Scientist: The target is an archaeal TRASH domain-containing protein: MRKIELEKKESYTHTAYFPKKEKKRIEEIMEEEGIEDYSEALRKCINFYYENREVNCTFCGRTIKVKDAFKVDKHYFCNPQCYEYYIGSIGLRKVKVEI

The starting nanobody, numbered sequentially, is: EVQLVESGGGLVQPGGSLRLSCAASGVSVENSIQGWFRQAPGKGREFVATHSDYRGVERTNYADSVKGRFTISRDNAGNSVYLQMNSLRAEDTAVYYCLFLGRGGDFSYFYESYWGQGTQVTVSS

The two are predicted to dock like this:
Amino acid sequence: MRKIELEKKESYTHTAYFPKKEKKRIEEIMEEEGIEDYSEALRKCINFYYENREVNCTFCGRTIKVKDAFKVDKHYFCNPQCYEYYIGSIGLRKVKVEI
Amino acid sequence: EVQLVESGGGLVQPGGSLRLSCAASGVSVENSIQGWFRQAPGKGREFVATHSDYRGVERTNYADSVKGRFTISRDNAGNSVYLQMNSLRAEDTAVYYCLFLGRGGDFSYFYESYWGQGTQVTVSS
């Protein structure tokens, strides 16, 4: 099966091993959040981790969360203005920002 | 395939006006960000203007050097963005490039930047 064909599917099923600690943590989250579906709990955990990863703005270097970042061409920015400054400055101001 | 075609450049006297156009195919002006950048000989690329429609907020921004003289606008029906340049100065001489940010194959993650080939603006007596 080709990569492109797999990317068209809405959902996938995979088997994963869960040690006792992670199993207990997932079950505690399910109880606290009122989640009865184990798969839903896992999706919530995955999305929470992904969205709360910390990255640095390519222009100003400030630490931001992925969920709050303005994202262009595999780079992260605080906002569109930081992107505008980055693009406008890469020929003239690269050394100033990176040193 | 995304294609951006700039037009409207040329030779103009100081104090004159030009209108740059950037027509797009394969990417939409709607719910996106477009801009104009310029590069003078021997210099790096410089921000000129942007028009954004991001998270439901419509904004324009200009470099200080062009504020009050240049106006960015868009035409949704023609899928185009424009730069009206008034009161031109010799310092405005550059190749002008349009920029579109569009969604690539991943609608929820990253914008992709697309650039035109450039149009020459020369301001000289």

Colleague: All structures and outcomes here, whether gains, losses or ties, are computed rather than measured.

Scientist: Does S28T+I33V+L101A+Y111A weaken binding? Ser28 has no steady contact, but Ile33 in CDR1 and Leu101 and Tyr111 in CDR3 all rest on target Phe70.

Colleague: Yes, it is predicted to be much weaker, with no reliable pose. Shrinking three side chains probably leaves that hydrophobic patch poorly covered.

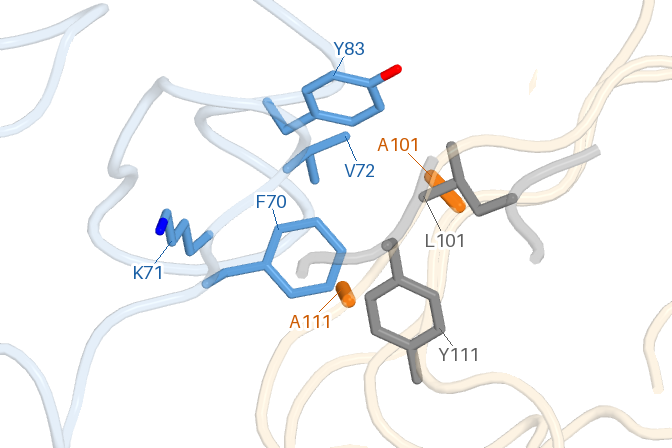
Y111A and L101A near target Phe70, Val72 and Tyr83, with old side chains gray, new ones orange and target residues blue. These views use one predicted model apiece and draw its polar contacts as dashes; only those that persist from model to model count as bonds in the text.

Scientist: Is I33V+F107G+Y109L+Y111A bad news? Phe107 makes no lasting contact, Tyr109 grazes target Tyr50 and Lys71, and Tyr111 covers target Phe70 and Val72.

Colleague: Yes, predicted binding suffers badly. Alanine could keep Tyr111's backbone hydrogen bonds to target Lys71 and Asp73, but cannot supply its ring.

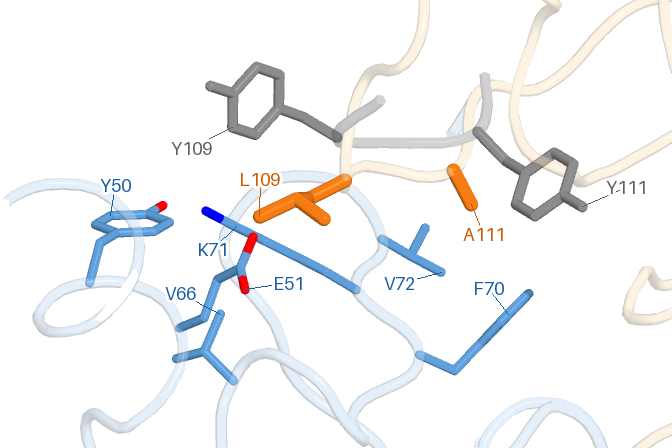
Y111A and Y109L near target Tyr50, Phe70, Lys71 and Val72.

Scientist: How does Y54D+Y109R+Y111M+S113L fare? Tyr54 in CDR2 lies against target Phe70 and Pro80, while Ser113 in CDR3 hydrogen-bonds to target Asp73.

Colleague: Far worse in the prediction. Aspartate puts charge beside nonpolar rings, and leucine lacks serine's hydroxyl; either could hurt.

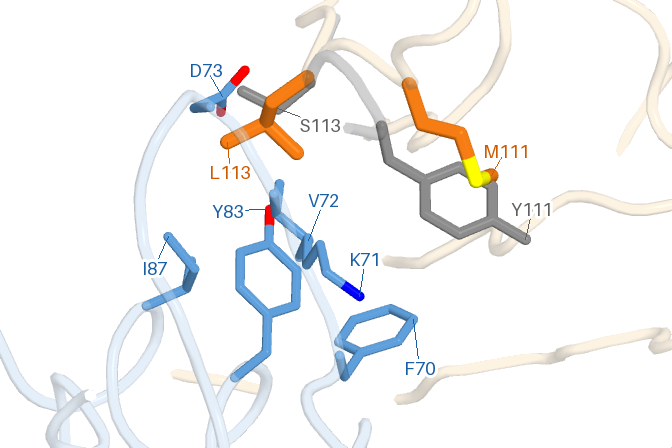
Y111M and S113L overlaid on the incumbent's pose near target Phe70, Val72 and Asp73.

Scientist: Where does I33N+F110Y+Y111W+E112Y stand? Phe110 in CDR3 nestles against target Lys71, Val72, Lys74, His75 and Tyr76, and Glu112 brushes target Asp73.

Colleague: Far behind the incumbent, as modelled. Asparagine may be too polar for target Phe70, or the enlarged CDR3 residues may crowd one another.

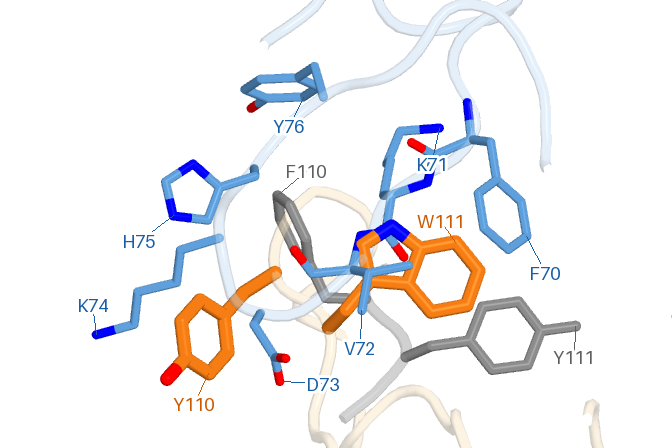
F110Y and Y111W overlaid on the incumbent's pose near target Phe70 through Tyr76.

Scientist: Does T50Y+R55N+F110Y+S113K make a weaker binder? In CDR2, Thr50 hydrogen-bonds to target Glu84 and Arg55 skims target Lys67.

Colleague: Yes, much weaker by prediction. Tyrosine may not fit threonine's space, and lysine, although opposite in charge to target Asp73, may be too long to replace Ser113.

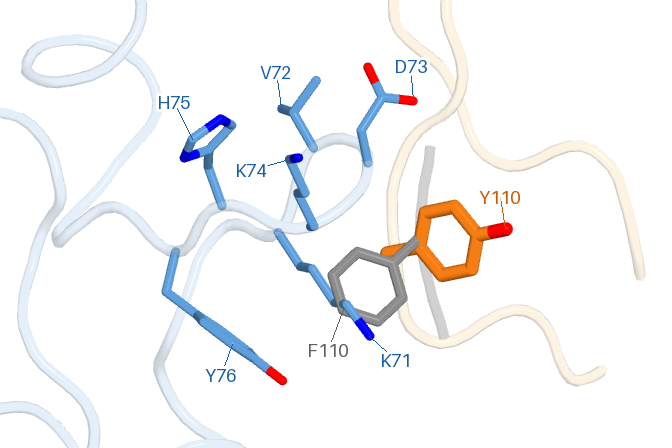
F110Y beside target Lys71 through Tyr76.

Scientist: Is L99I+L101R+F110H+S113G bad for binding? Leu99 and Leu101, both in CDR3, lean on Tyr83 in a target helix.

Colleague: Yes, computed binding drops steeply. Arginine brings charge into a hydrophobic contact and glycine removes a hydrogen-bonding side chain, both plausible costs.

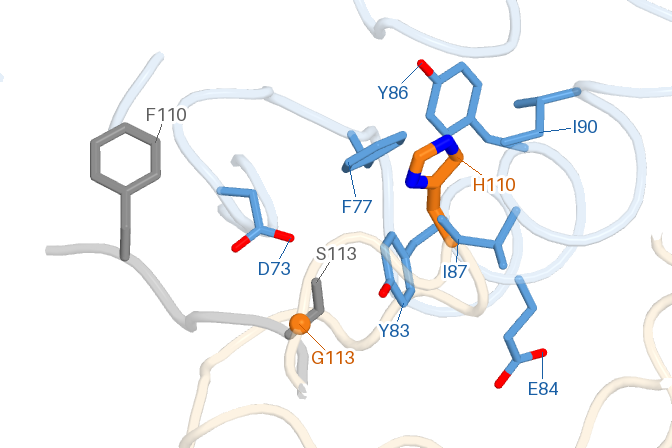
F110H and S113G overlaid on the incumbent's pose, with target Asp73, Tyr83 and Ile87.

Scientist: How does I33V+L101A+G104S+D106G compare? Ile33 and Leu101 share target Phe70, whereas Gly104 and Asp106 have no regular partner.

Colleague: It is predicted to fare worse, though less severely than the first variant, which shares I33V+L101A. Keeping Tyr111 may soften the loss, but other replacements differ too. Like every variant so far, it lacks a trustworthy pose, so these explanations are inferences.

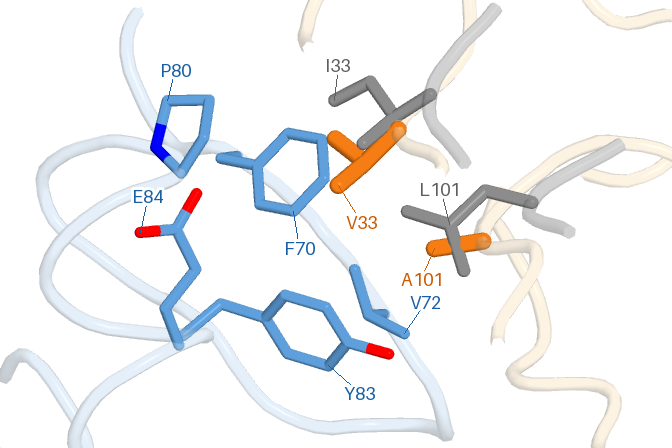
I33V and L101A near target Phe70, Val72, Pro80 and Tyr83.

Scientist: Where does T50S+R55H+L99P+L101I land? Thr50 meets target Glu84, and the two leucines meet target Tyr83.

Colleague: Far behind in the modelling, with no dependable pose. Proline removes a backbone hydrogen-bond donor and might distort the base of CDR3, while isoleucine branches differently from leucine.

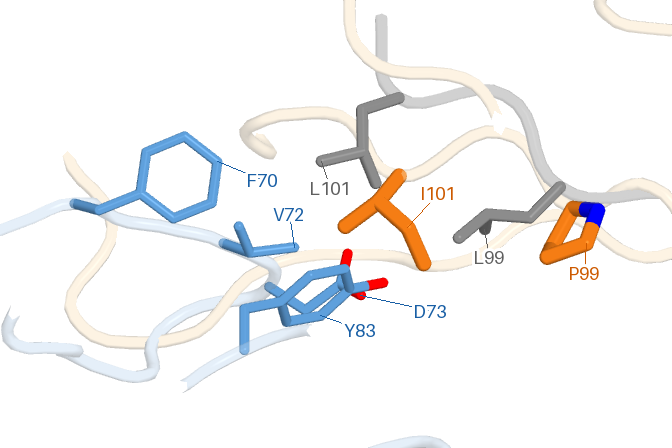
L101I and L99P overlaid on the incumbent's pose near target Phe70, Val72 and Tyr83.

Scientist: Does Y54H+F110G+E112D+S113I weaken the binder? Tyr54 covers target Pro80, Phe110 spans the target's Lys71 to Tyr76 stretch, and Ser113 holds target Asp73.

Colleague: Yes, greatly, the prediction says, and placement is uncertain. Glycine strips away a broadly contacting ring and probably loosens the loop, while isoleucine offers aspartate no polar side chain.

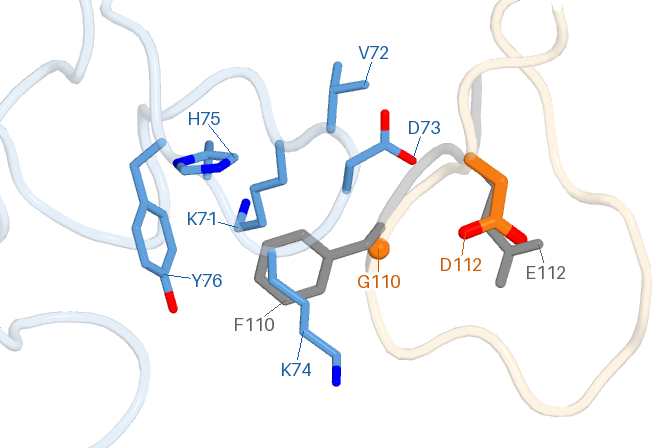
F110G and E112D overlaid on the incumbent's pose near target Lys71 through Tyr76.

Scientist: Is L99F+L101R+F110W+Y111G bad news? Leu99 touches target Tyr83, and the other three converge on target Val72.

Colleague: Yes, expected binding falls sharply, with no convincing pose. Losing both Leu101 and Tyr111 probably uncovers the hydrophobic patch, which could mask whatever tryptophan does.

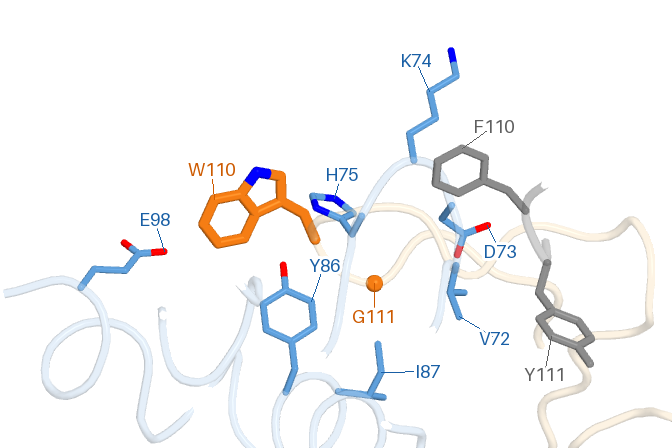
F110W and Y111G overlaid on the incumbent's pose, with target Val72 through His75.

Scientist: How does T50N+Y109F+Y111F+S113Y fare? Thr50 bonds to target Glu84, Tyr109 sits at the margin, and Tyr111 and Ser113 both bond to target Asp73.

Colleague: Much worse, as computed, and without a settled pose. The phenylalanines only drop hydroxyls, so I suspect tyrosine's bulk in place of Ser113, though nothing isolates it.

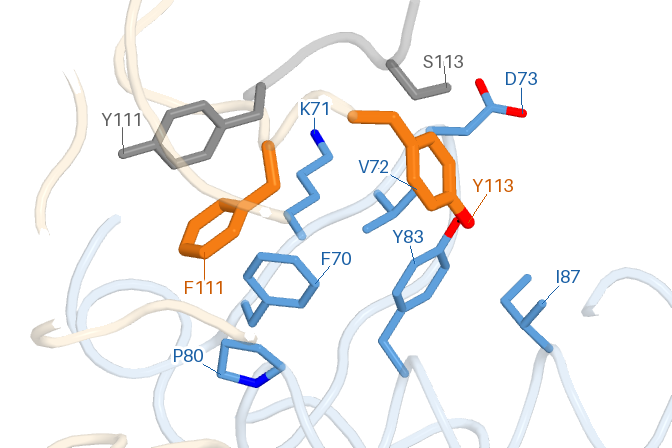
Y111F and S113Y near target Phe70, Val72 and Asp73.

Scientist: Where does L99R+L101Y+F110V+S113L stand? The leucines contact target Tyr83, Phe110 reaches target Tyr76, and Ser113 pairs with target Asp73.

Colleague: Far behind by prediction, again with no reliable pose. Arginine may be hard to bury, and valine has little of phenylalanine's reach.

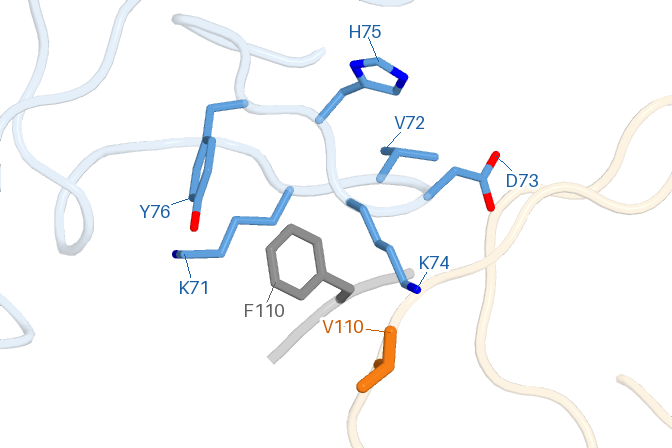
F110V overlaid on the incumbent's pose beside target Lys71 through Tyr76.

Scientist: Does T50N+V57P+Y109G+F110W make a weaker binder? Thr50 bonds to target Glu84, Val57 has no steady contact, Tyr109 is marginal, and Phe110 lies along target Lys71 to Tyr76.

Colleague: No, it is predicted to be stronger, and becomes the incumbent. Trp110 keeps phenylalanine's partners, perhaps covering them more fully. Asn50 only grazes target Glu84, Gly109 grazes target Lys71, and Pro57 makes no lasting contact.

Elsewhere, binder Phe37, Arg45 and Arg55 gain packing against target Glu84, Ile87 and Asp68, respectively. Binder Asn61 loses its bond to target Glu84, while Ile33 and Leu101 let go of target Pro80 and Val72. With such mixed changes, no single replacement earns the credit. T50N and F110W each appeared in a losing variant, so context matters.

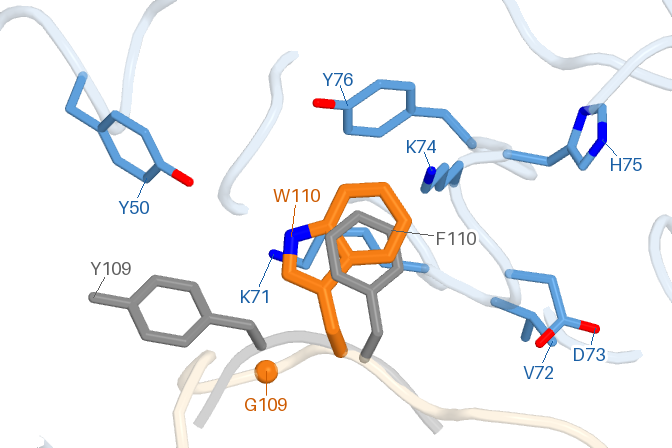
F110W and Y109G near target Tyr50 and Lys71 through Tyr76.

Scientist: On that new incumbent, is N50M+Y54F+W110F+Y114N bad news? Asn50 brushes target Glu84, Tyr54 covers target Phe70 and Pro80, Trp110 reaches target Tyr76, and Tyr114 has no steady partner.

Colleague: Yes, predicted binding suffers heavily and the pose becomes uncertain. The contacts don't explain so large a loss, since phenylalanine served at position 110 originally.

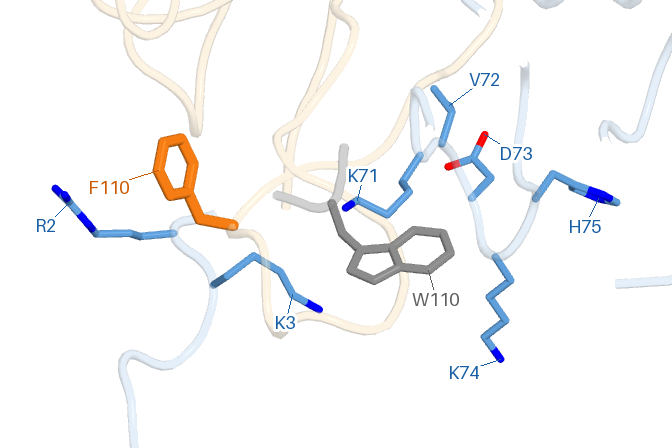
W110F overlaid on the incumbent's pose near target Lys71 through His75.

Scientist: How does G26I+Y54F+R55Y+Y111D compare? Gly26 has no regular contact, and Tyr54 and Tyr111 share target Phe70. Arg55 now bonds to the backbone of target Lys67 and rests on Asp68.

Colleague: Far worse in the model, with no credible pose. Aspartate probably suits target Phe70 and Val72 poorly, and tyrosine gives up arginine's positive charge near target Asp68.

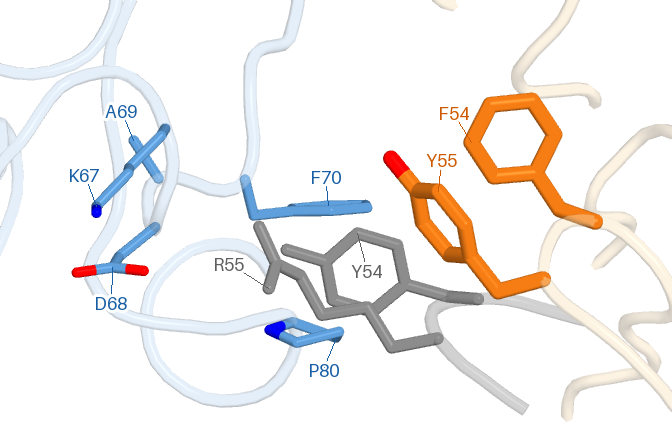
R55Y and Y54F overlaid on the incumbent's pose near target Lys67, Asp68, Phe70 and Pro80.

Scientist: Where does R55K+G102D+G104N+S108N stand? Arg55 engages target Lys67 and Asp68, while the three CDR3 residues have no lasting contacts.

Colleague: Ahead, by prediction, so it becomes the incumbent. Lys55 hydrogen-bonds to the backbone of target Asp68. Asn108 packs against and hydrogen-bonds to target Tyr50, and its backbone bonds to target Lys71. Asp102 and Asn104 make no steady contact. The gain plausibly comes from extending the interface while sparing its core, although the four replacements are never separated.

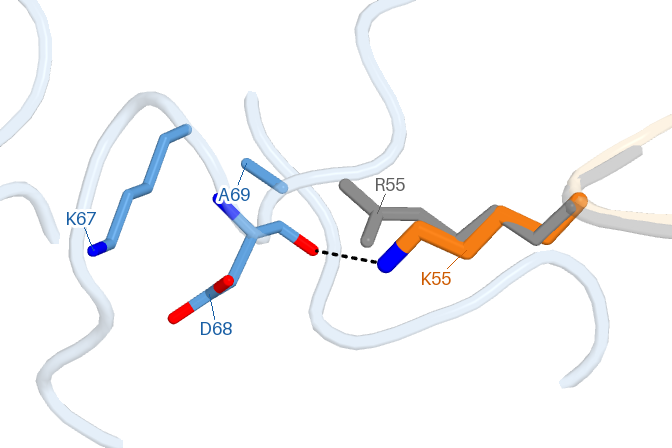
R55K near target Lys67, Asp68 and Ala69.

Scientist: Does L101Y+N108Y+W110E+S113K weaken that incumbent? Leu101 meets target Phe70 and Tyr83, Asn108 holds target Tyr50, Trp110 lies along target Lys71 to Tyr76, and Ser113 bonds to target Asp73.

Colleague: Yes, it is predicted to be much weaker, with no reliable pose. Despite nearby target lysines, glutamate probably cannot replace tryptophan's broad surface, and three other contacts change as well.

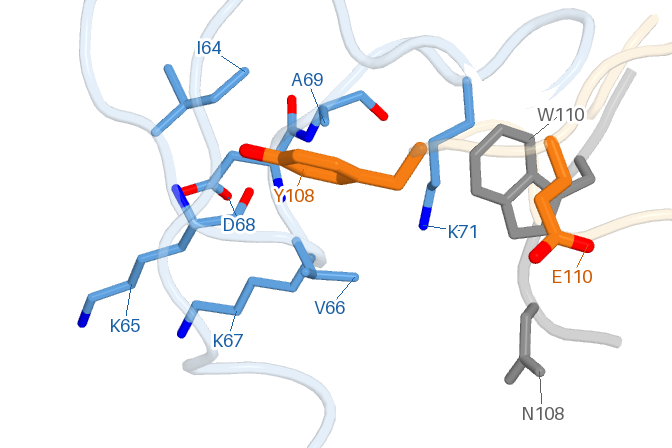
W110E and N108Y overlaid on the incumbent's pose, with target Lys67, Asp68 and Lys71.

Scientist: Which design is best overall?

Colleague: The one carrying T50N+V57P+Y109G+F110W and R55K+G102D+G104N+S108N. Its predicted binding is far better than the starting design's, with a moderately confident interface: EVQLVESGGGLVQPGGSLRLSCAASGVSVENSIQGWFRQAPGKGREFVANHSDYKGPERTNYADSVKGRFTISRDNAGNSVYLQMNSLRAEDTAVYYCLFLDRNGDFNGWYESYWGQGTQVTVSS

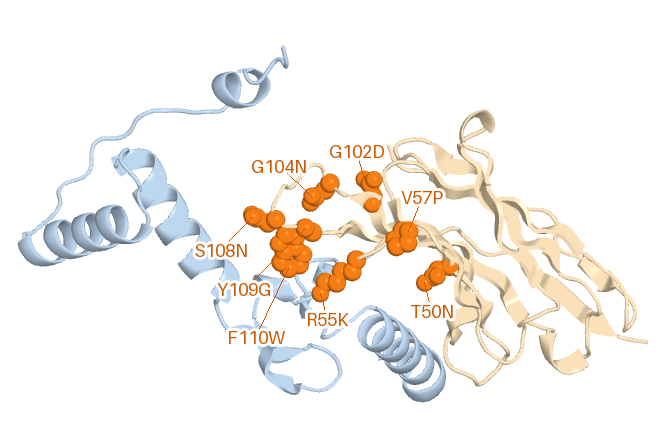
The final complex, with the target pale blue, the binder pale orange and side chains differing from the start as orange spheres.

Scientist: What does this target want from a binder?

Colleague: The predictions favor hydrophobic cover around target Phe70, Val72, Pro80 and Tyr83, supplied by binder Ile33, Tyr54, Leu101 and Tyr111. They favor a large aromatic at binder position 110, tryptophan in the best design, and backbone pairing between binder Tyr111 and target Lys71 and Asp73. Framework residues Phe37, Arg45, Phe47 and Trp115 cover the target helix at Glu84 and Ile87.

Around that core, they favor hydrogen-bonding side chains: a small serine at binder position 113 for target Asp73, asparagine at 108 for target Tyr50, and lysine at 55 for the backbone of target Asp68.

Avoid shrinking or charging the hydrophobic core, or crowding position 113. Every variant altering binder Ile33, Tyr54, Leu99, Leu101, Tyr111 or Ser113 loses predicted binding, though always with other replacements alongside, so the evidence supports preserving that group without showing each member to be essential.